Reading mutations in a minibinder against a HEPN domain-containing protein

The binder covers a surface of this HEPN domain-containing protein where helices meet loops, mixing aromatic and aliphatic side chains with acidic and basic ones. Every structure and outcome here comes from computation, and none has been measured.

Target sequence: MRKDKRSEAKSWFTQAHAEFNDALDLEKRCRFYLSLFLYQQAAEKALKAFLFSRGEEELFTHSVKELIDIALSYDKAFEGIKSAKDLDRYYIPTRYPNGLAGNVPSEFFDKPEECEAAQALAKSVIELVERKIR

Starting binder sequence: SKKERLKKIAKMMEKVAIEFKNADEEERDKLLDKFERLLIEYHAVLTDDDDDDDLDDDLDDFDFDDFSEFLSFFFAILREAAERTARQ

The two are predicted to dock like this:
Amino acid sequence: MRKDKRSEAKSWFTQAHAEFNDALDLEKRCRFYLSLFLYQQAAEKALKAFLFSRGEEELFTHSVKELIDIALSYDKAFEGIKSAKDLDRYYIPTRYPNGLAGNVPSEFFDKPEECEAAQALAKSVIELVERKIR
Amino acid sequence: SKKERLKKIAKMMEKVAIEFKNADEEERDKLLDKFERLLIEYHAVLTDDDDDDDLDDDLDDFDFDDFSEFLSFFFAILREAAERTARQ
Repeated sequence: MRKDKRSEAKSWFTQAHAEFNDALDLEKRCRFYLSLFLYQQAAEKALKAFLFSRGEEELFTHSVKELIDIALSYDKAFEGIKSAKDLDRYYIPTRYPNGLAGNVPSEFFDKPEECEAAQALAKSVIELVERKIR
Repeated sequence: SKKERLKKIAKMMEKVAIEFKNADEEERDKLLDKFERLLIEYHAVLTDDDDDDDLDDDLDDFDFDDFSEFLSFFFAILREAAERTARQ
């Protein structure tokens, strides 16, 4: 039944919005490493919310770029937020090493400018998804 | 092993999250500092090529933890605890 997918999409979007607010709070506390990570998480979850609302069932990727690529197959408006793929820099991999990648987290410690840019990217994703999952 | 070190750090971070539930505001700030240091160590171990052991085939059967889900759980605990304190 599609009712479960609509409810799932709303749940994912609620989580995305909550984590965006957490990232804002951590940014104000100058905890930029955690804030950057949460901006990526918020965008990822918002994009998953959109894709679940469109009937996707299994979204195992954590890549904002991959999720945007899928979203574009449903709605061309996502072309305007493709730069949000840059948030993937802040994703901490969850797979143990078969193919390692990712930046060392200490490189992001004192970068308030980078955090401001990440905030804007995540906000643009959340705002677009909010408009699209009505 | 690398897997064992990562698993150990993740368990320590989980313990911090549990302690956070009952901590007062001052202790929560200290626990957040500890959590951040553990997360930095986790990522450093994850990306360290020099210390990449090839042992523990026994651990290959373990599901890879969805680390992002674990962190979402931790931040939900932080959020709930902060809201509880603000109502005091």

On the target, the helices present L26, Y33, L34, F37 and L38 alongside charged E19, D22, D25, R29 and K45, while the loops supply R31, H62, Y91, I92 and P93. The 88-residue binder meets this surface with its helices 2 and 3. Each variant is made from and compared with the current lead, initially the starting design.

1. Does F67I, in binder helix 3, tend to improve or spoil binding? Result: It is predicted to do neither. Phenylalanine rests against target I92 and T94, whereas isoleucine keeps only I92, and binder I40 loses touch with target F109. An aromatic ring seems unnecessary here, but the mutation brings no advantage and is set aside.

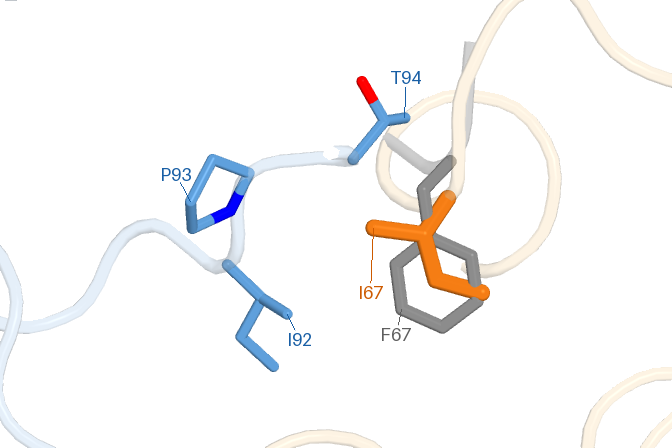
F67I is shown with target I92, P93 and T94, with the old side chain gray, the new one orange and target residues blue. Here and below, any dashes link polar atoms that lie close in one sampled model; a bond that most other predictions lack is treated as absent in the text.

2. Is the variant with K3R and K7R, in helix 1, a better binder than the current lead? Result: No, they are predicted to be on par. Both mutations preserve positive charge, and neither position steadily touches the target before or after. Binder D29 gains a salt bridge to target R29 without evident benefit, so the lysines stay.

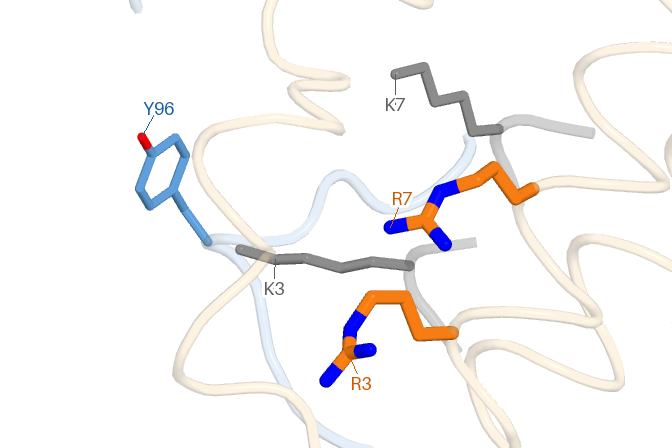
K3R and K7R are shown with target Y96.

3. What does H43Q, in helix 2, do to binding? Result: It enhances predicted binding and is carried forward. Histidine lies against target I92, N103, V104 and P105. Glutamine instead hydrogen-bonds to target Y33 and the backbone of Y91, and touches P93. The binder shifts, bringing its F64 against target Y91 and I92, while its L39, L46 and F67 lose contacts with that loop. The flexible amide probably suits these polar groups better than the ring does.

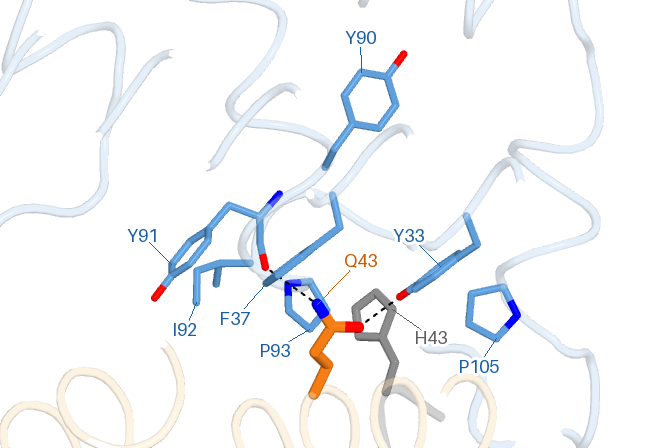
H43Q is shown with target Y33, Y91, I92, P93 and P105.

4. Do D65K and R79I, both in helix 3, improve or worsen binding? Result: They worsen predicted binding and are dropped. In the current lead, D65 grazes target H62, while R79 touches target A18 and forms a salt bridge with D22. The variant cannot be placed reliably, so its contacts are unknown. Isoleucine cannot make that salt bridge, but the charge reversal at position 65 may also contribute.

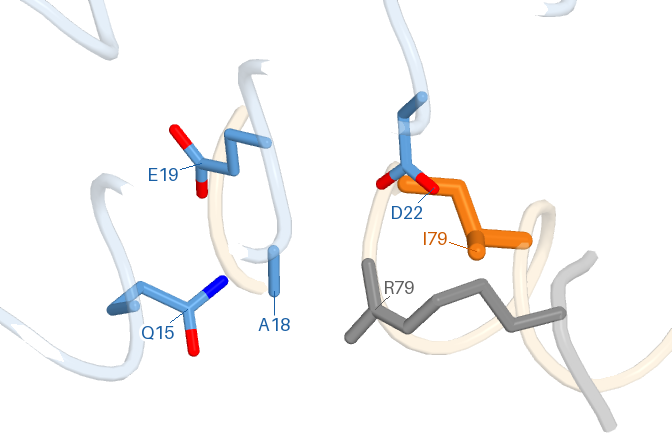
R79I is shown with target Q15, A18, E19 and D22, with the variant laid onto the earlier design's pose.

5. If E36Y is made in helix 2, would you expect a stronger or weaker binder? Result: Much weaker, by prediction, so E36 stays. The glutamate lies against target Y33 and L34, and with tyrosine no dependable binding arrangement emerges. A bulky ring may fit poorly here, or the negative charge may matter near target R31, its salt-bridge partner in the starting design.

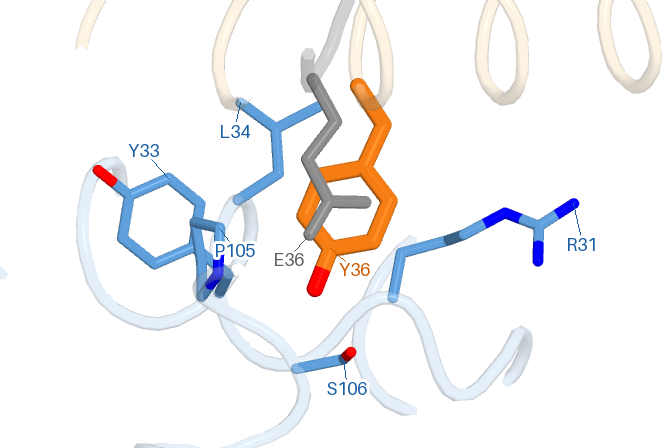
E36Y is shown with target R31, Y33, L34 and P105.

6. Which binds more tightly, the current lead or the variant with E25M, S72A and F75V? Result: The current lead is predicted to, and it is retained. Its E25, in helix 2, pairs with target R29. In helix 3, its S72 touches target Q15 and hydrogen-bonds to E19 and K45, while its F75 covers target L26 and L38. The variant's placement is uncertain. It gives up a charge, a hydroxyl and a large ring together, and any of these losses could be responsible.

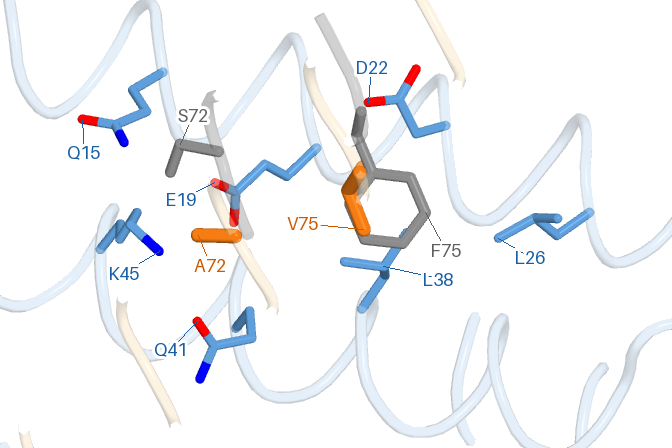
F75V and S72A are shown with target Q15, E19, L26, L38 and K45.

7. Does D29M, in helix 2, tend to help or spoil binding? Result: It tends to spoil predicted binding and is not kept. Aspartate forms a salt bridge with target R31, whereas methionine leans on target R29. As the binder moves, its L32 gains target L34, but its F64 leaves target Y91 and I92. Nonpolar contact seems a poor replacement for charge pairing beside these arginines.

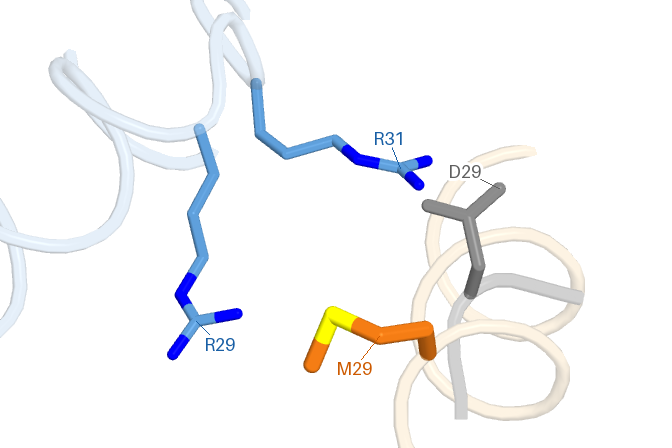
D29M is shown with target R29 and R31.

8. Do Q43E and L46D in helix 2, with S72L in helix 3, make a better binder? Result: No, a poorer one is predicted, and the current lead stands. Glutamate keeps glutamine's hydrogen bond to target Y33 but loses the Y91 backbone bond and the P93 contact, perhaps because a carboxylate cannot donate a hydrogen bond. Position 46 loses its light touch on target I92. Leucine at 72 still meets target Q15 but cannot hydrogen-bond to E19 or K45. The binder also shifts, taking its F64 off target Y91 and I92. No single mutation can be blamed.

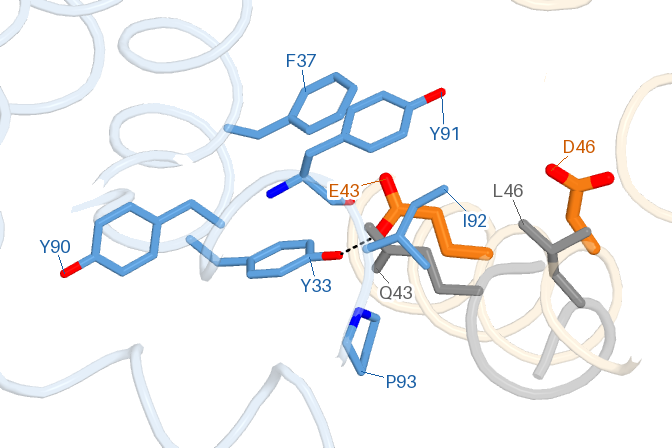
Q43E and L46D are shown with target Y33, Y91, I92 and P93.

9. How does L32V, in helix 2, affect binding? Result: It impairs modelled binding, so L32 remains. Leucine reaches target L26 and R31, while the shorter valine reaches only R31. Binder Q43 also loses target P93, and binder F64 loses target Y91 and I92. Reach probably matters here, and valine's lower preference for helices may add to the cost.

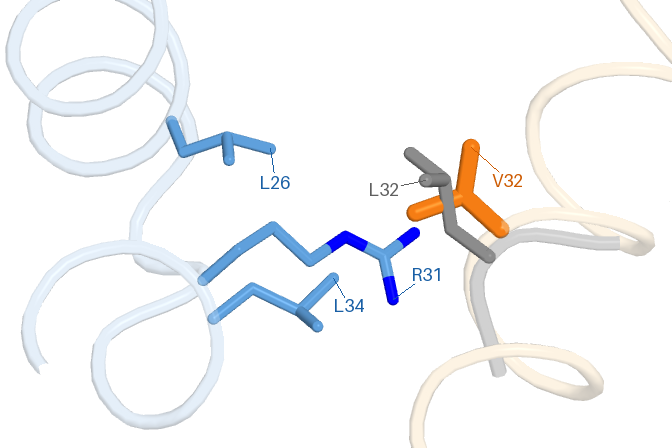
L32V is shown with target L26, R31 and L34.

10. Can you tell whether S68D and S72D, in helix 3, improve or worsen binding? Result: They improve predicted binding, and both join the current lead. S68 only skims target Q41, K45, H62 and Y91, whereas D68 touches and hydrogen-bonds to target T94. Position 72 trades its contact with target Q15 and hydrogen bonds to E19 and K45 for a K45 salt bridge, although it sits near the like-charged E19. The binder resettles: its L32 gains target L34, and its L39 and Q43 gain target I92, while its F64 leaves the target loop and its F75 leaves target L26. The new polar contacts may outweigh the repulsion, but neither mutation is tested alone.

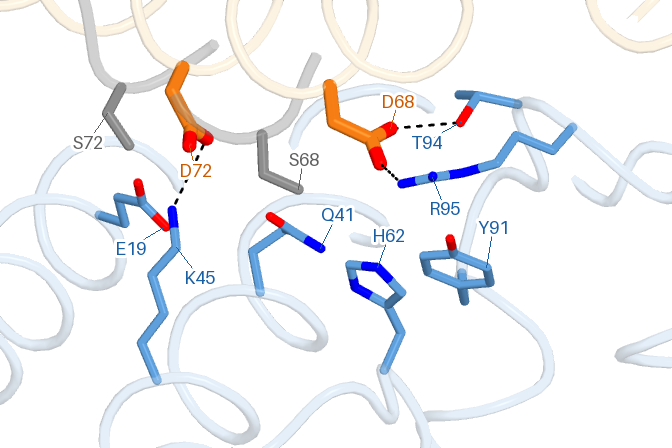
S72D and S68D are shown with target E19, K45, H62 and T94.

11. With I9L in helix 1, would you call the binder stronger or weaker? Result: Stronger, as computed, and L9 is kept. Neither side chain has a lasting target contact. Elsewhere, the backbone of binder L39 gains a hydrogen bond to target Y33, binder Q43 settles against that tyrosine, and binder F67 meets target P93. The effect is presumably indirect, perhaps through the binder's internal packing.

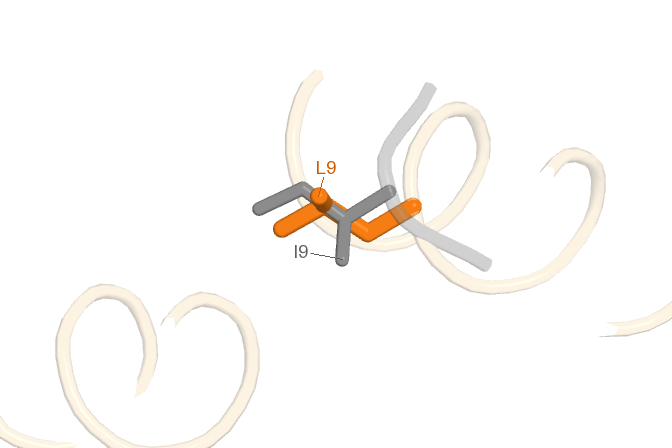
I9L is shown with no target residue close enough to draw.

12. Between the current lead and the variant with D68G and L78S in helix 3, which binds more tightly? Result: The current lead, by a wide predicted margin, so it stays. Its D68 now rests on target H62 and its L78 on target L26. Glycine only brushes target Q15, E19, Q41 and K45, and serine holds no steady contact. The binder shifts, gaining contacts through its F35, T47 and D72 but losing some through L32 and L39. Both mutations remove packing surface, and glycine may also loosen the helix.

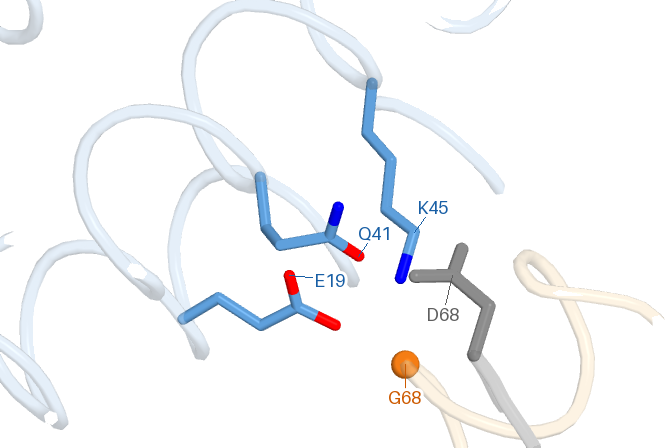
D68G is shown with target E19, Q41 and K45, with the old binder laid onto the new pose.

13. What does A86E, near the end of helix 3, do to binding? Result: It greatly impairs predicted binding and is discarded. Alanine makes no consistent target contact, but glutamate brings a negative charge close to target D25. Binder L39 loses its backbone hydrogen bond to target Y33, and binder F67 loses target P93. Repulsion is a plausible cause, since E86, unlike binder D72, has no compensating salt bridge.

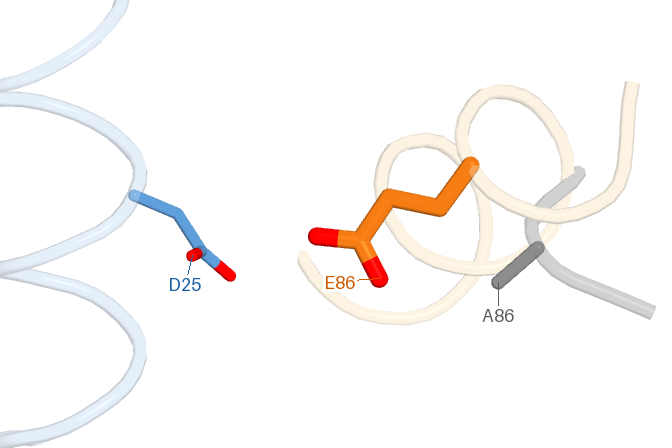
A86E is shown with target D25.

14. Does L39F, in helix 2, improve or worsen binding? Result: It worsens computed binding, and leucine stays. Leucine contacts target Y33 and I92, with a backbone hydrogen bond to Y33. Phenylalanine lies against target Y33, L34 and F37, giving up that bond and I92. In the shifted complex, binder E25 and F35 gain contacts while binder L32, Q43 and L46 lose some. The larger ring may push the helix out of its preferred position.

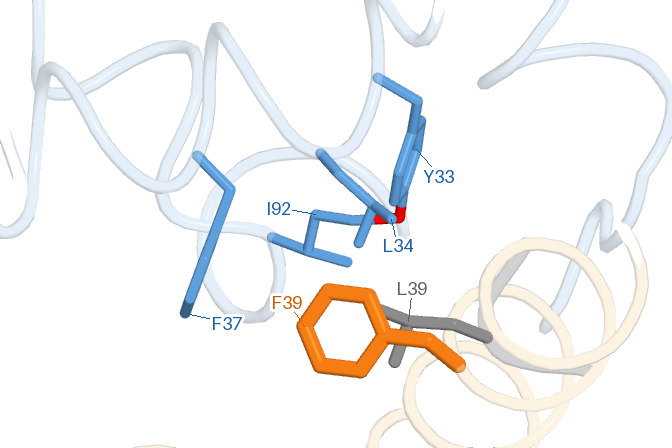
L39F is shown with target Y33, L34, F37 and I92.

15. If the binder takes E19Q in helix 1, R28Y in helix 2 and D68L in helix 3, is it stronger or weaker? Result: Stronger in the prediction, and all three carry forward. Binder position 19 has no steady target contact either way. Y28 rests against target R29, where arginine had no lasting partner. L68 keeps aspartate's contact with target H62 and adds F37 and Y91. Binder D29 gains a salt bridge to target R29, and binder L32 and D33 add contacts, while L39, L46 and F67 lose some. Added packing and less repulsion near target R29 could both help, but their shares cannot be separated.

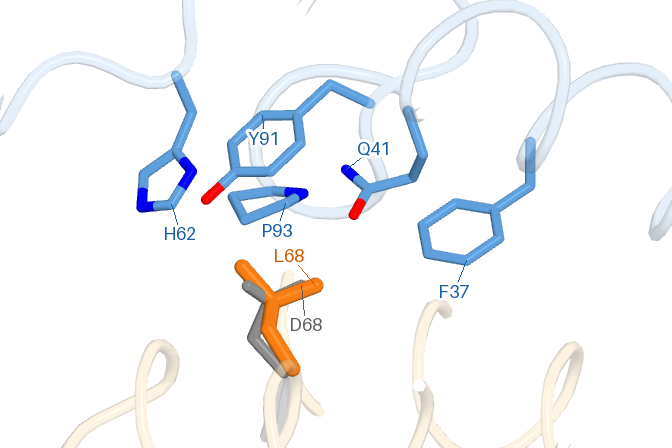
D68L is shown with target F37, H62 and Y91.

16. Which binds more tightly, the variant with F70E in helix 3 or the current lead? Result: The F70E variant is predicted to, and it becomes the current lead. Neither side chain steadily engages the target. Binder Q43 stops packing against target Y33, and binder L68 loses target Y91, so the contacts do not explain the gain.

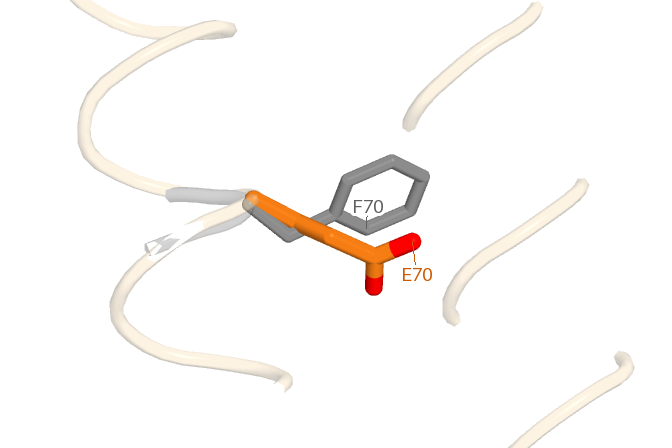
F70E is shown with no target residue near enough to draw.

The best design overall carries I9L, E19Q, R28Y, H43Q, S68L, F70E and S72D. Its interface is confidently modelled, and it is predicted to bind far better than the starting design.

Final binder sequence: SKKERLKKLAKMMEKVAIQFKNADEEEYDKLLDKFERLLIEYQAVLTDDDDDDDLDDDLDDFDFDDFLEELDFFFAILREAAERTARQ

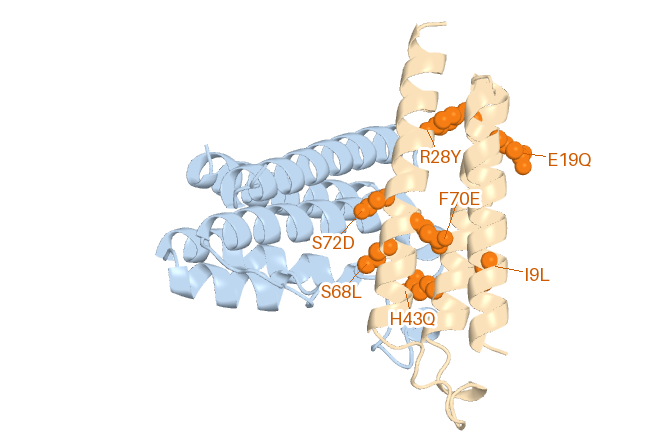
The whole final complex is shown with the target pale blue, the binder pale orange and side chains that differ from the start as orange spheres.

What does this target want from a binder? Along binder helix 2, the predictions favor acidic side chains at 25, 29, 33 and 36, facing target R29 and R31, with the most direct evidence at 29 and 36. They favor leucine at 32 to reach target L26, leucine at 39 against target Y33 and I92, and glutamine at 43 to hydrogen-bond with target Y33 and the loop backbone.

Along helix 3, the favored design places L68 against target H62, and hydrophobic L71 and F75 over the target patch of F37 and L38. Its D72 pairs with target K45 and its R79 with target D22. These preferences are less certain, because none of these positions is mutated alone. Binder L9 and E70 are also favored, despite having no steady target contact.

The predictions argue against aromatic rings at binder positions 36 and 39, valine at 32, methionine in place of the acid at 29, and an acid at 86 beside target D25. On the evidence of combined mutations, they also discourage trimming the side chains at 68, 75 and 78, or making 72 and 79 nonpolar.